The target is bacterial purine-nucleoside phosphorylase.

Target sequence: MIGISACLTGIACRYDGRSNLVQPLDQLIQQGKAIAFCPEVLGGLTTPREPAEIVGGTAEDVWSGTAKVMTVSGEDVTESFKAGALVALEQAQQAKITVAVLKANSPSCGSQMVYDGTFSGNKIIGSGLTAALFRQNHIQVVDEHTCDFLLE

Starting binder: GKRRRKRKRIKEIIQFAKVQIKQIIIMIRNLIRYIKSGKPSKKTIIQYANIINAFINQLIRYLKFQIKELAQ

Here is the predicted structure of the unmutated complex.
């Protein structure tokens, strides 16, 4: 079973209220090969919502308690992001997900790159909270740019 | 054979639906909390409800597809 960030299946759950439909990924849902989820929405965040970035460290540092997830206006949304990632992991384990296609660059779902916490559009090597949690629990994480091997 | 594979596929469809329904229930509980708190705007509440509806419609599309495939 494959997990997919819901916005990649055409659900308008991104922070800006948009989607990012990738047609072959949505077709995996219909075939029963994939399940969609949105960790940020599952964590109780609204849509639309303020953009957020990891501040003061890595996703692993957020899980250990030494870094935070902050909105552009300075609201601390760390516990919402953590709660959503934990719910997403529970769903993934119940669905026997072994690989997940998560939305690139997101502070929750980023697989290889995240924003650097300065709200300047600058990206650095790192993962989102859900991506880090999934990998720690033996779920492979890729994104919409690296998922082609799942589509054959 | 074929009857056994069909029964296994039905069990998988039910399990998929149970996982998706659980997510939808979590989102409905969040929506109720937003309404009771009075903090999110009416527009935000409606947009959140639209996300719940999109998940429901995705589940319905999946079930219709799987039922059609089982009839073959």
């Amino acid at each position: 079973m494959i997990g997919i960030s819901a916005c990649l299946t055409g659900i308008a759950c991104r922070y800006d209220g948009r989607s990012n439909l990738v047609q072959p990924l949505d077709q995996l849902i219909q075939q029963g090969k994939a399940i969609a989820f949105c960790p940020e929405v599952l964590g109780g965040l609204t849509t639309p919502r303020e953009p957020a970035e990891i501040v003061g460290g890595t996703a692993e540092d957020v899980w250990s308690g030494t870094a935070k997830v902050m909105t552009v206006s300075g609201e601390d949304v760390t516990e919402s992001f953590k709660a959503g990632a934990l719910v997403a992991l529970e769903q993934a384990q119940q669905a026997k997900i072994t690989v997940a296609v998560l939305k690139a660059n997101s502070p929750s779902c980023g697989s290889q790159m995240v924003y650097d916490g300065t709200f300047s559009g600058n990206k650095i090597i790192g993962s989102g909270l859900t991506a880090a949690l999934f990998r720690q629990n033996h779920i492979q994480v890729v994104d919409e740019h690296t998922c082609d091997f799942l589509l054959e | 054979g074929k009857r056994r594979r069909k029964r296994k596929r039905i069990k998988e469809i039910i399990q998929f639906a149970k996982v998706q329904i659980k997510q939808i229930i979590i989102m409905i509980r969040n929506l109720i909390r937003y309404i009771k708190s009075g903090k999110p705007s009416k527009k935000t509440i409606i947009q959140y409800a639209n996300i719940i509806n999109a998940f429901i419609n995705q589940l319905i599309r999946y079930l219709k597809f799987q039922i059609k495939e089982l009839a073959q």

All structures here are predicted, and every binding outcome is computed from them rather than measured.

## Mutant 1

What do the binder mutations R33→F and F55→L do, when R33 grazes target G44 and F55 rests against target A6, I11, A36 and F37?

Computed binding goes down sharply. F33 makes no lasting contact, and L55 keeps only target I11. Leucine probably underfills the hydrophobic patch that the ring covers.

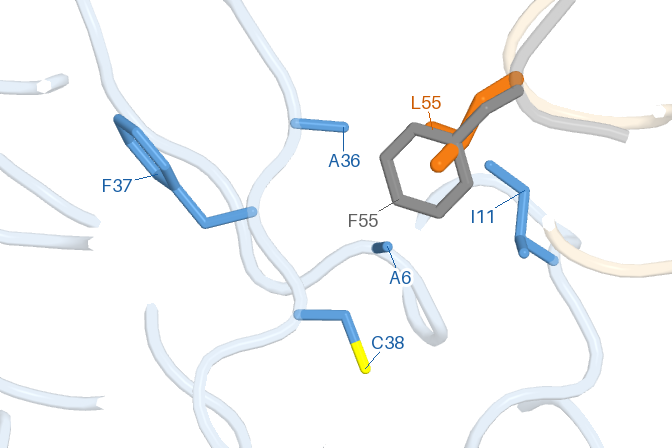
F55→L beside target A6, I11, A36 and F37, with the old side chain gray, the new one orange and target residues blue. Here and below, any dashes link polar atoms that lie close in one sampled model; the text counts only contacts that most of the models share.

## Mutant 2

Binder K22 forms a salt bridge with target E90, while Q58 hydrogen-bonds to target T9 and touches I29. What follows from K22→N and Q58→L?

The pair is predicted to be damaging. N22 only brushes the target, and L58 retains just target I29. Either lost polar link could be responsible.

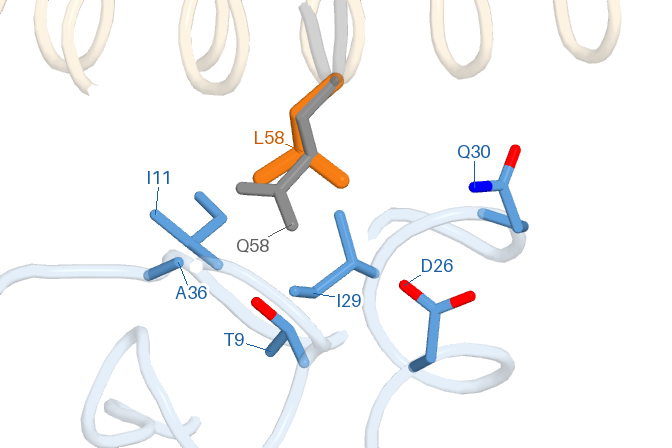
Q58→L near target T9 and I29.

## Mutant 3

How do Q20→H and Q23→F fare, given that Q20 touches target I35 and Q23 hydrogen-bonds to the target's A36 backbone?

Computed binding goes down. H20 stays on target I35, and F23 lies against target I35, F37, L42 and Q91. The ring cannot replace glutamine's hydrogen bond, a likely cost.

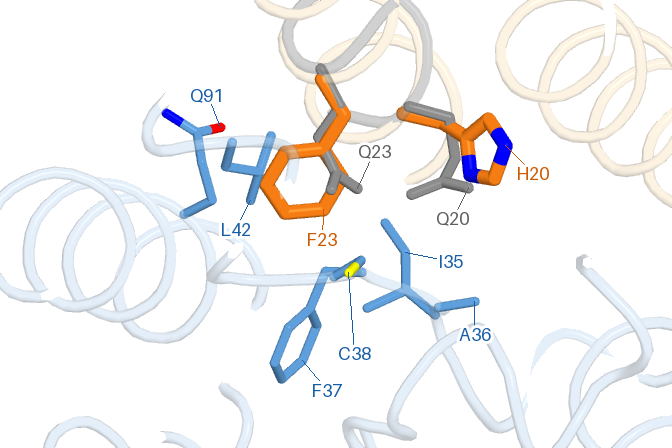
Q20→H and Q23→F near target I35, A36 and L42.

## Mutant 4

Binder N30 hydrogen-bonds to the target's V41 backbone, and loop residue P40 skims target T46. What comes of N30→F and P40→K?

Computed binding goes up, and this mutant becomes the parent sequence. F30 lies across target L42, G43 and G44, while K40 has no steady partner. Glycines leave backbone exposed, which may suit a flat ring, but neither mutation is tested alone.

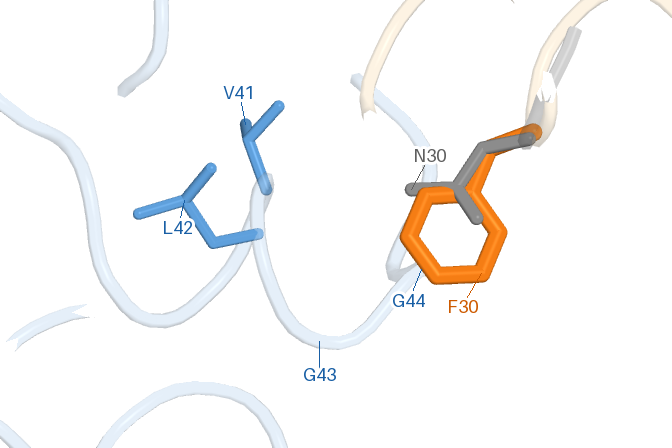
N30→F alongside target V41 through G44.

## Mutant 5

What about Q20→L, Q23→L and F65→L, where Q20 grazes target I35, Q23 bonds to target A36, and F65 meets target Q30 and Q31?

They are predicted to be severely damaging. L20 remains marginal, L23 loses the backbone bond, and L65 keeps only target Q31. Links to target T9 and D26 also vanish, suggesting a wider disturbance of polar contacts.

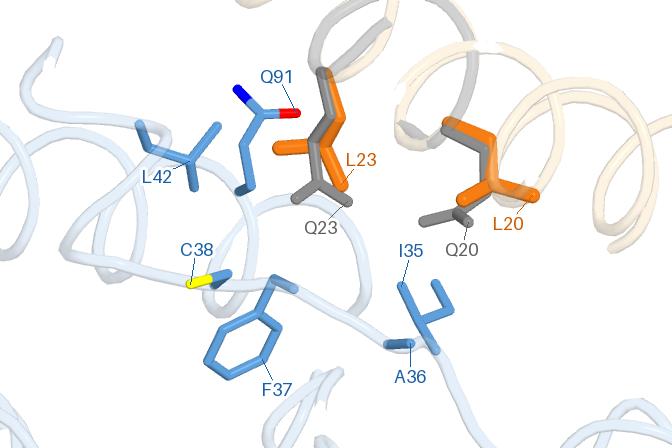
Q20→L and Q23→L beside target I35, A36 and Q91.

## Mutant 6

Binder I51 sits among target I11, A12, C13 and T47, and R61 forms a salt bridge with target D26. Do I51→V and R61→K matter?

Computed binding falls. The smaller V51 reaches only target C13 and T47, and K61 trades the salt bridge for contact with target Q30. Lysine keeps the charge but may lack arginine's reach.

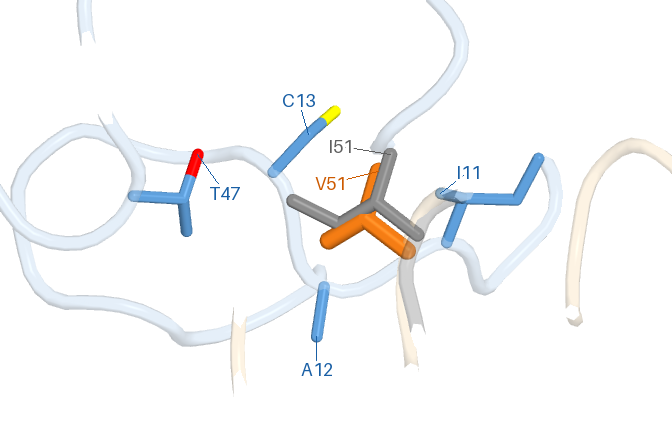
I51→V among target I11, A12, C13 and T47.

## Mutant 7

What happens with V19→G, K22→D and I51→D, when V19 contacts target I35, Q91, Q94 and A95, K22 grazes target E90, and I51 lies by target I11?

Computed binding drops steeply, and the binder cannot be placed reliably. Plausibly, glycine removes packing and loosens the helix, D22 repels target E90, and D51 buries a charge.

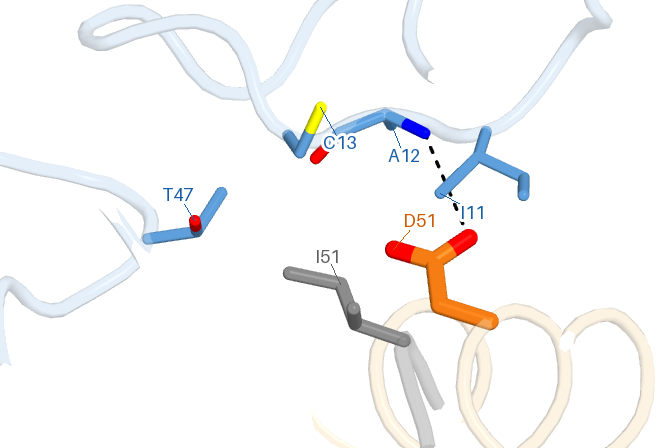
I51→D with target I11, A12, C13 and T47.

## Mutant 8

With K22 only brushing the target and Q58 bonded to target T9, what do K22→H and Q58→Y bring?

The prediction is strongly damaging. H22 hydrogen-bonds to target Q91, and Y58 to target T9 and D26, while binder F30 leaves target L42. The added contacts do not explain the loss, though tyrosine's bulk may fit poorly.

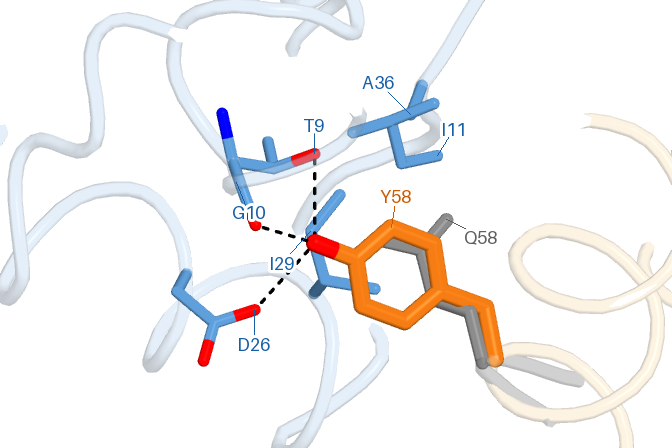
Q58→Y near target T9, I11, D26 and I29.

## Mutant 9

Binder F16 touches target I35, F30 covers target L42 through G44, and I51 meets target I11 through C13. How do F16→N, F30→N and I51→V compare?

They are predicted to be tolerated, with little change, and the parent sequence stays. N16 still touches target I35, N30 regains the bond to target V41, and V51 keeps target C13 and T47. This hints that R61→K was the costlier mutation in mutant 6.

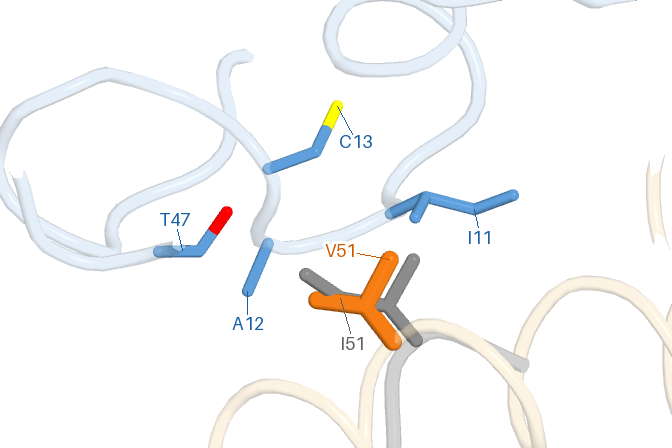
I51→V beside target I11, A12, C13 and T47.

## Mutant 10

What is the effect of Q23→R, R61→S and Y62→L, which replace the partners of target A36, D26 and G32, respectively?

Computed binding goes far down, and no dependable bound arrangement emerges. Arginine may crowd glutamine's site, and serine cannot form a salt bridge, but there are no contacts to confirm either explanation.

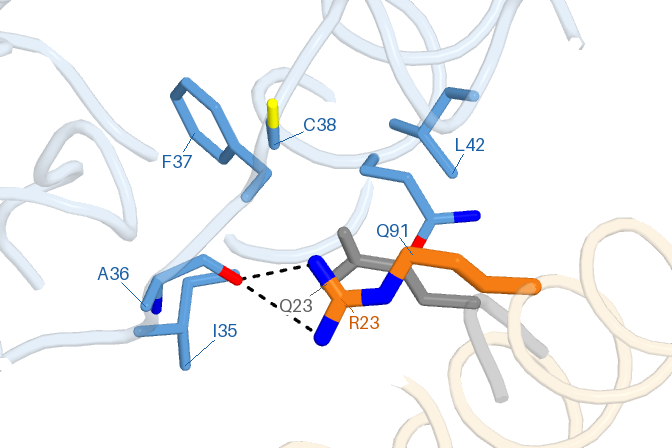
Q23→R with target A36, F37, L42 and Q91.

## Mutant 11

Binder Q23 and Y48 hydrogen-bond to the target backbone at A36 and V41. Where do Q23→A and Y48→F lead?

Computed binding goes down. A23 hardly reaches the target, and F48 touches target V41 without bonding. Both mutations remove a polar group, and the result fits the other losses seen when Q23 is replaced.

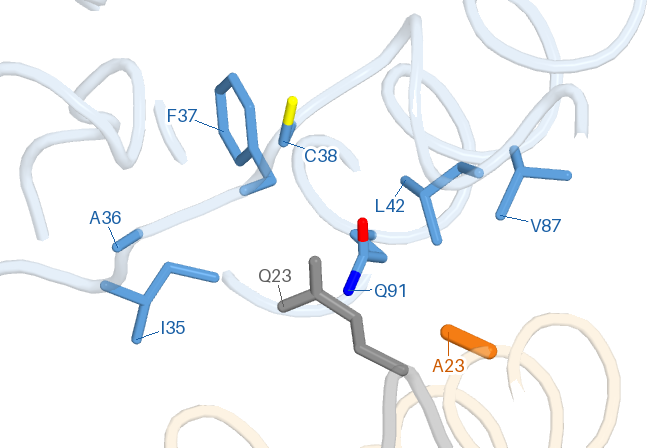
Q23→A near target A36, L42, V87 and Q91.

## Mutant 12

How does the binder take V19→L, F55→M and Q58→R, with V19 against target I35, F55 on the hydrophobic patch and Q58 bonded to target T9?

The set is predicted to be damaging. L19 keeps its neighbors, and R58 bonds to target T9 and pairs with target D26, which binder R61 releases. M55 makes no stable contact, so the vacated patch may outweigh the new bonds.

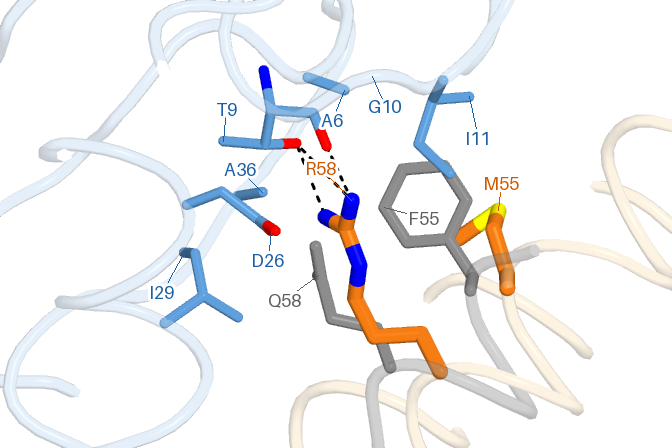
F55→M and Q58→R near target A6, T9, I11 and D26.

## Mutant 13

Binder F30 spans target L42 through G44, and F55 contacts target A6, I11, A36 and F37. What results from F30→L and F55→Y?

Computed binding falls a long way. L30 keeps only target G44, while Y55 bonds to the target's C38 backbone but loses A36 and F37. Poorer packing at either site may be the cause.

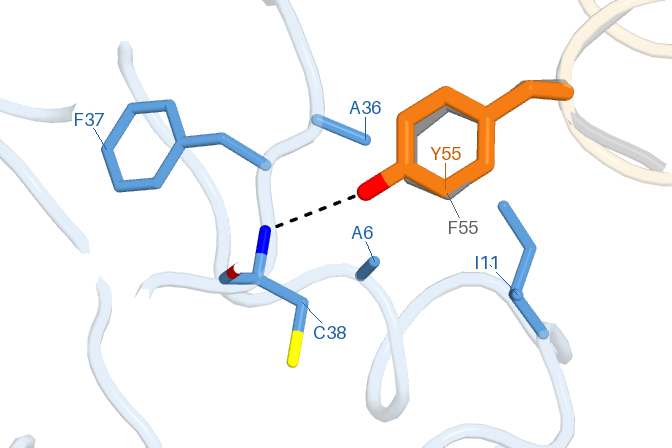
F55→Y beside target A6, I11 and C38.

## Mutant 14

What if F30→Q, over the target's glycines, comes with A54→M, next to target I11?

This is predicted to be very damaging. Binder Q30 touches only target G44, and M54 gains nothing beyond target I11. Since mutant 9 tolerates losing the ring, crowding by methionine is a reasonable suspect.

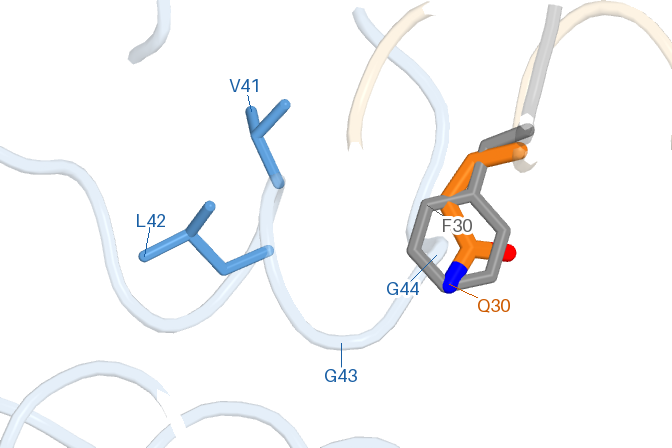
F30→Q alongside target V41 through G44.

## Mutant 15

What do F30→Y and F55→L change, with F30 on the target's glycines and F55 on its hydrophobic patch?

Computed binding goes down heavily. Y30 preserves the ring contacts and adds a bond to the target's L42 backbone, but L55 holds only target I11. As in mutant 1, an underfilled patch is the likelier problem.

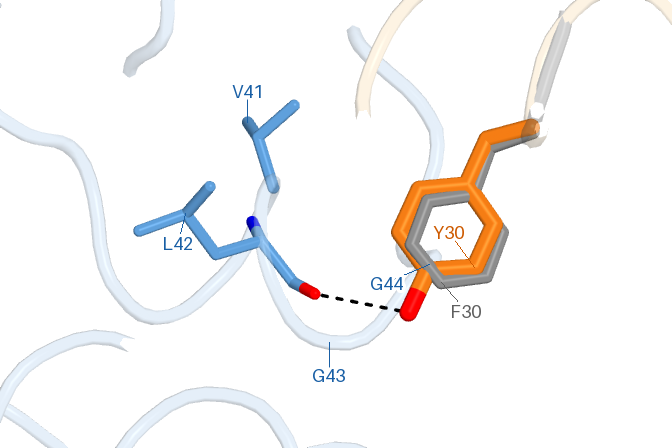
F30→Y near target L42, G43 and G44.

## Mutant 16

Near the binder's C-terminus, Y62 rests on target G32 and Q66 skims target Q30 through G32. How do Y62→R and Q66→K perform?

They are predicted to be damaging. R62 still meets target G32, and K66 has no persistent contact. These small contact changes leave the decline unexplained.

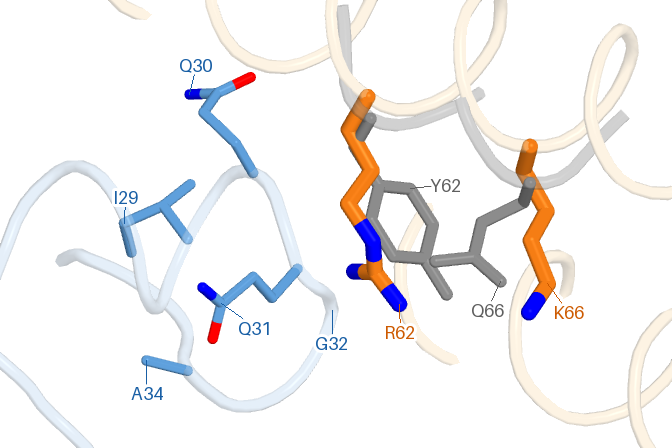
Y62→R and Q66→K near target Q30, Q31 and G32.

## Mutant 17

Binder Q15 and Y48 hydrogen-bond to the target backbone at Q94 and V41. What follows from Q15→R and Y48→N?

The pair is predicted to be advantageous and joins the parent sequence. R15 lies against target K96 despite their like charges, and N48 bonds to the target's T47 backbone. The short amide may suit this loop, although either mutation could supply the gain.

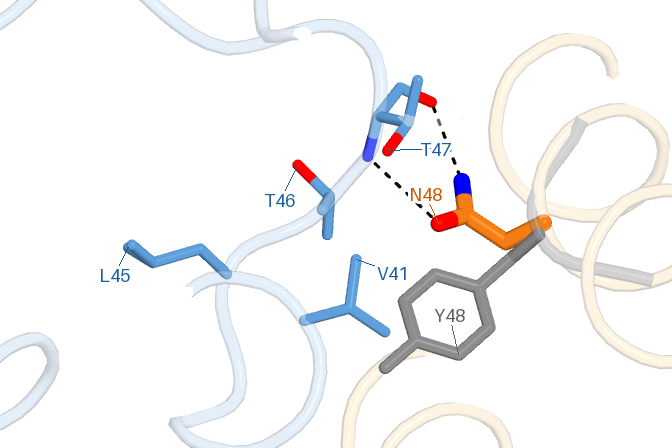
Y48→N beside target V41, T46 and T47.

## Mutant 18

What comes of Q20→R, K22→Q and Y34→D, when Q20 touches target I35, K22 pairs with target E90, and Y34 rests on target T46?

Computed binding goes up, and all three are kept. R20 hydrogen-bonds to the target's A36 backbone and Q22 to target Q94, while D34 only grazes target T46. Binder Q23 and R33 gain bonds to target Q91 and G44, so a broader network may outweigh the lost salt bridge.

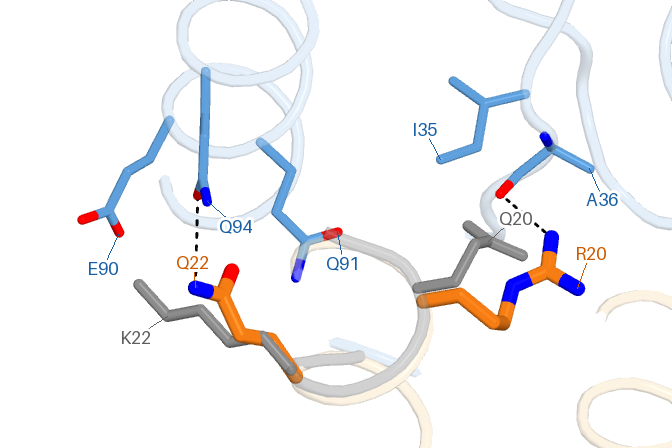
Q20→R and K22→Q near target A36, E90 and Q94.

## What does this target want from a binder?

The best design is mutant 18, with computed binding far above the start. It carries Q15→R, Q20→R, K22→Q, N30→F, Y34→D, P40→K and Y48→N.

Final binder: GKRRRKRKRIKEIIRFAKVRIQQIIIMIRFLIRDIKSGKKSKKTIIQNANIINAFINQLIRYLKFQIKELAQ

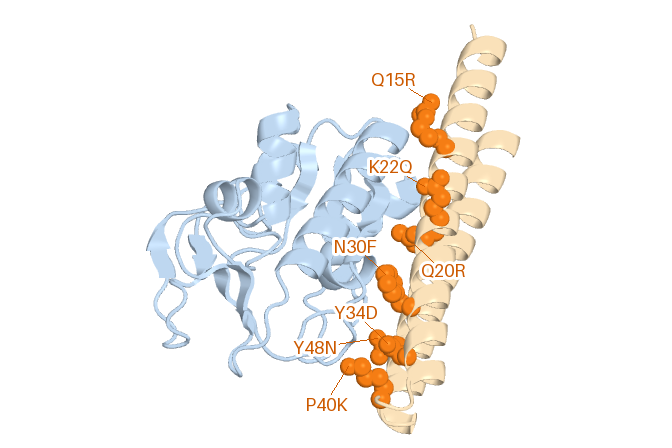
The final complex, with the target pale blue, the binder pale orange and side chains that differ from the start as orange spheres.

On the binder's first helix, the predictions favor glutamine at 23 for bonding to the target's A36 backbone, and a nonpolar residue at 19 against target I35. Phenylalanine at 30 suits the target's glycines, though asparagine is tolerated in one combination. Binder R15, R20 and Q22 add packing and hydrogen bonds.

On the second helix, they favor phenylalanine at 55 against target A6 and I11, a small residue at 54, and a branched nonpolar one at 51. Around these, binder N48 and Q58 offer amides to target T47 and T9, R61 pairs with target D26, and Y62 covers target G32.

The predictions disfavor replacing binder Q23, F55, Q58 or R61, putting a negative charge at 51, or adding bulk at 54, although each lesson rests on combined mutations. Extra contacts alone do not ensure better computed binding.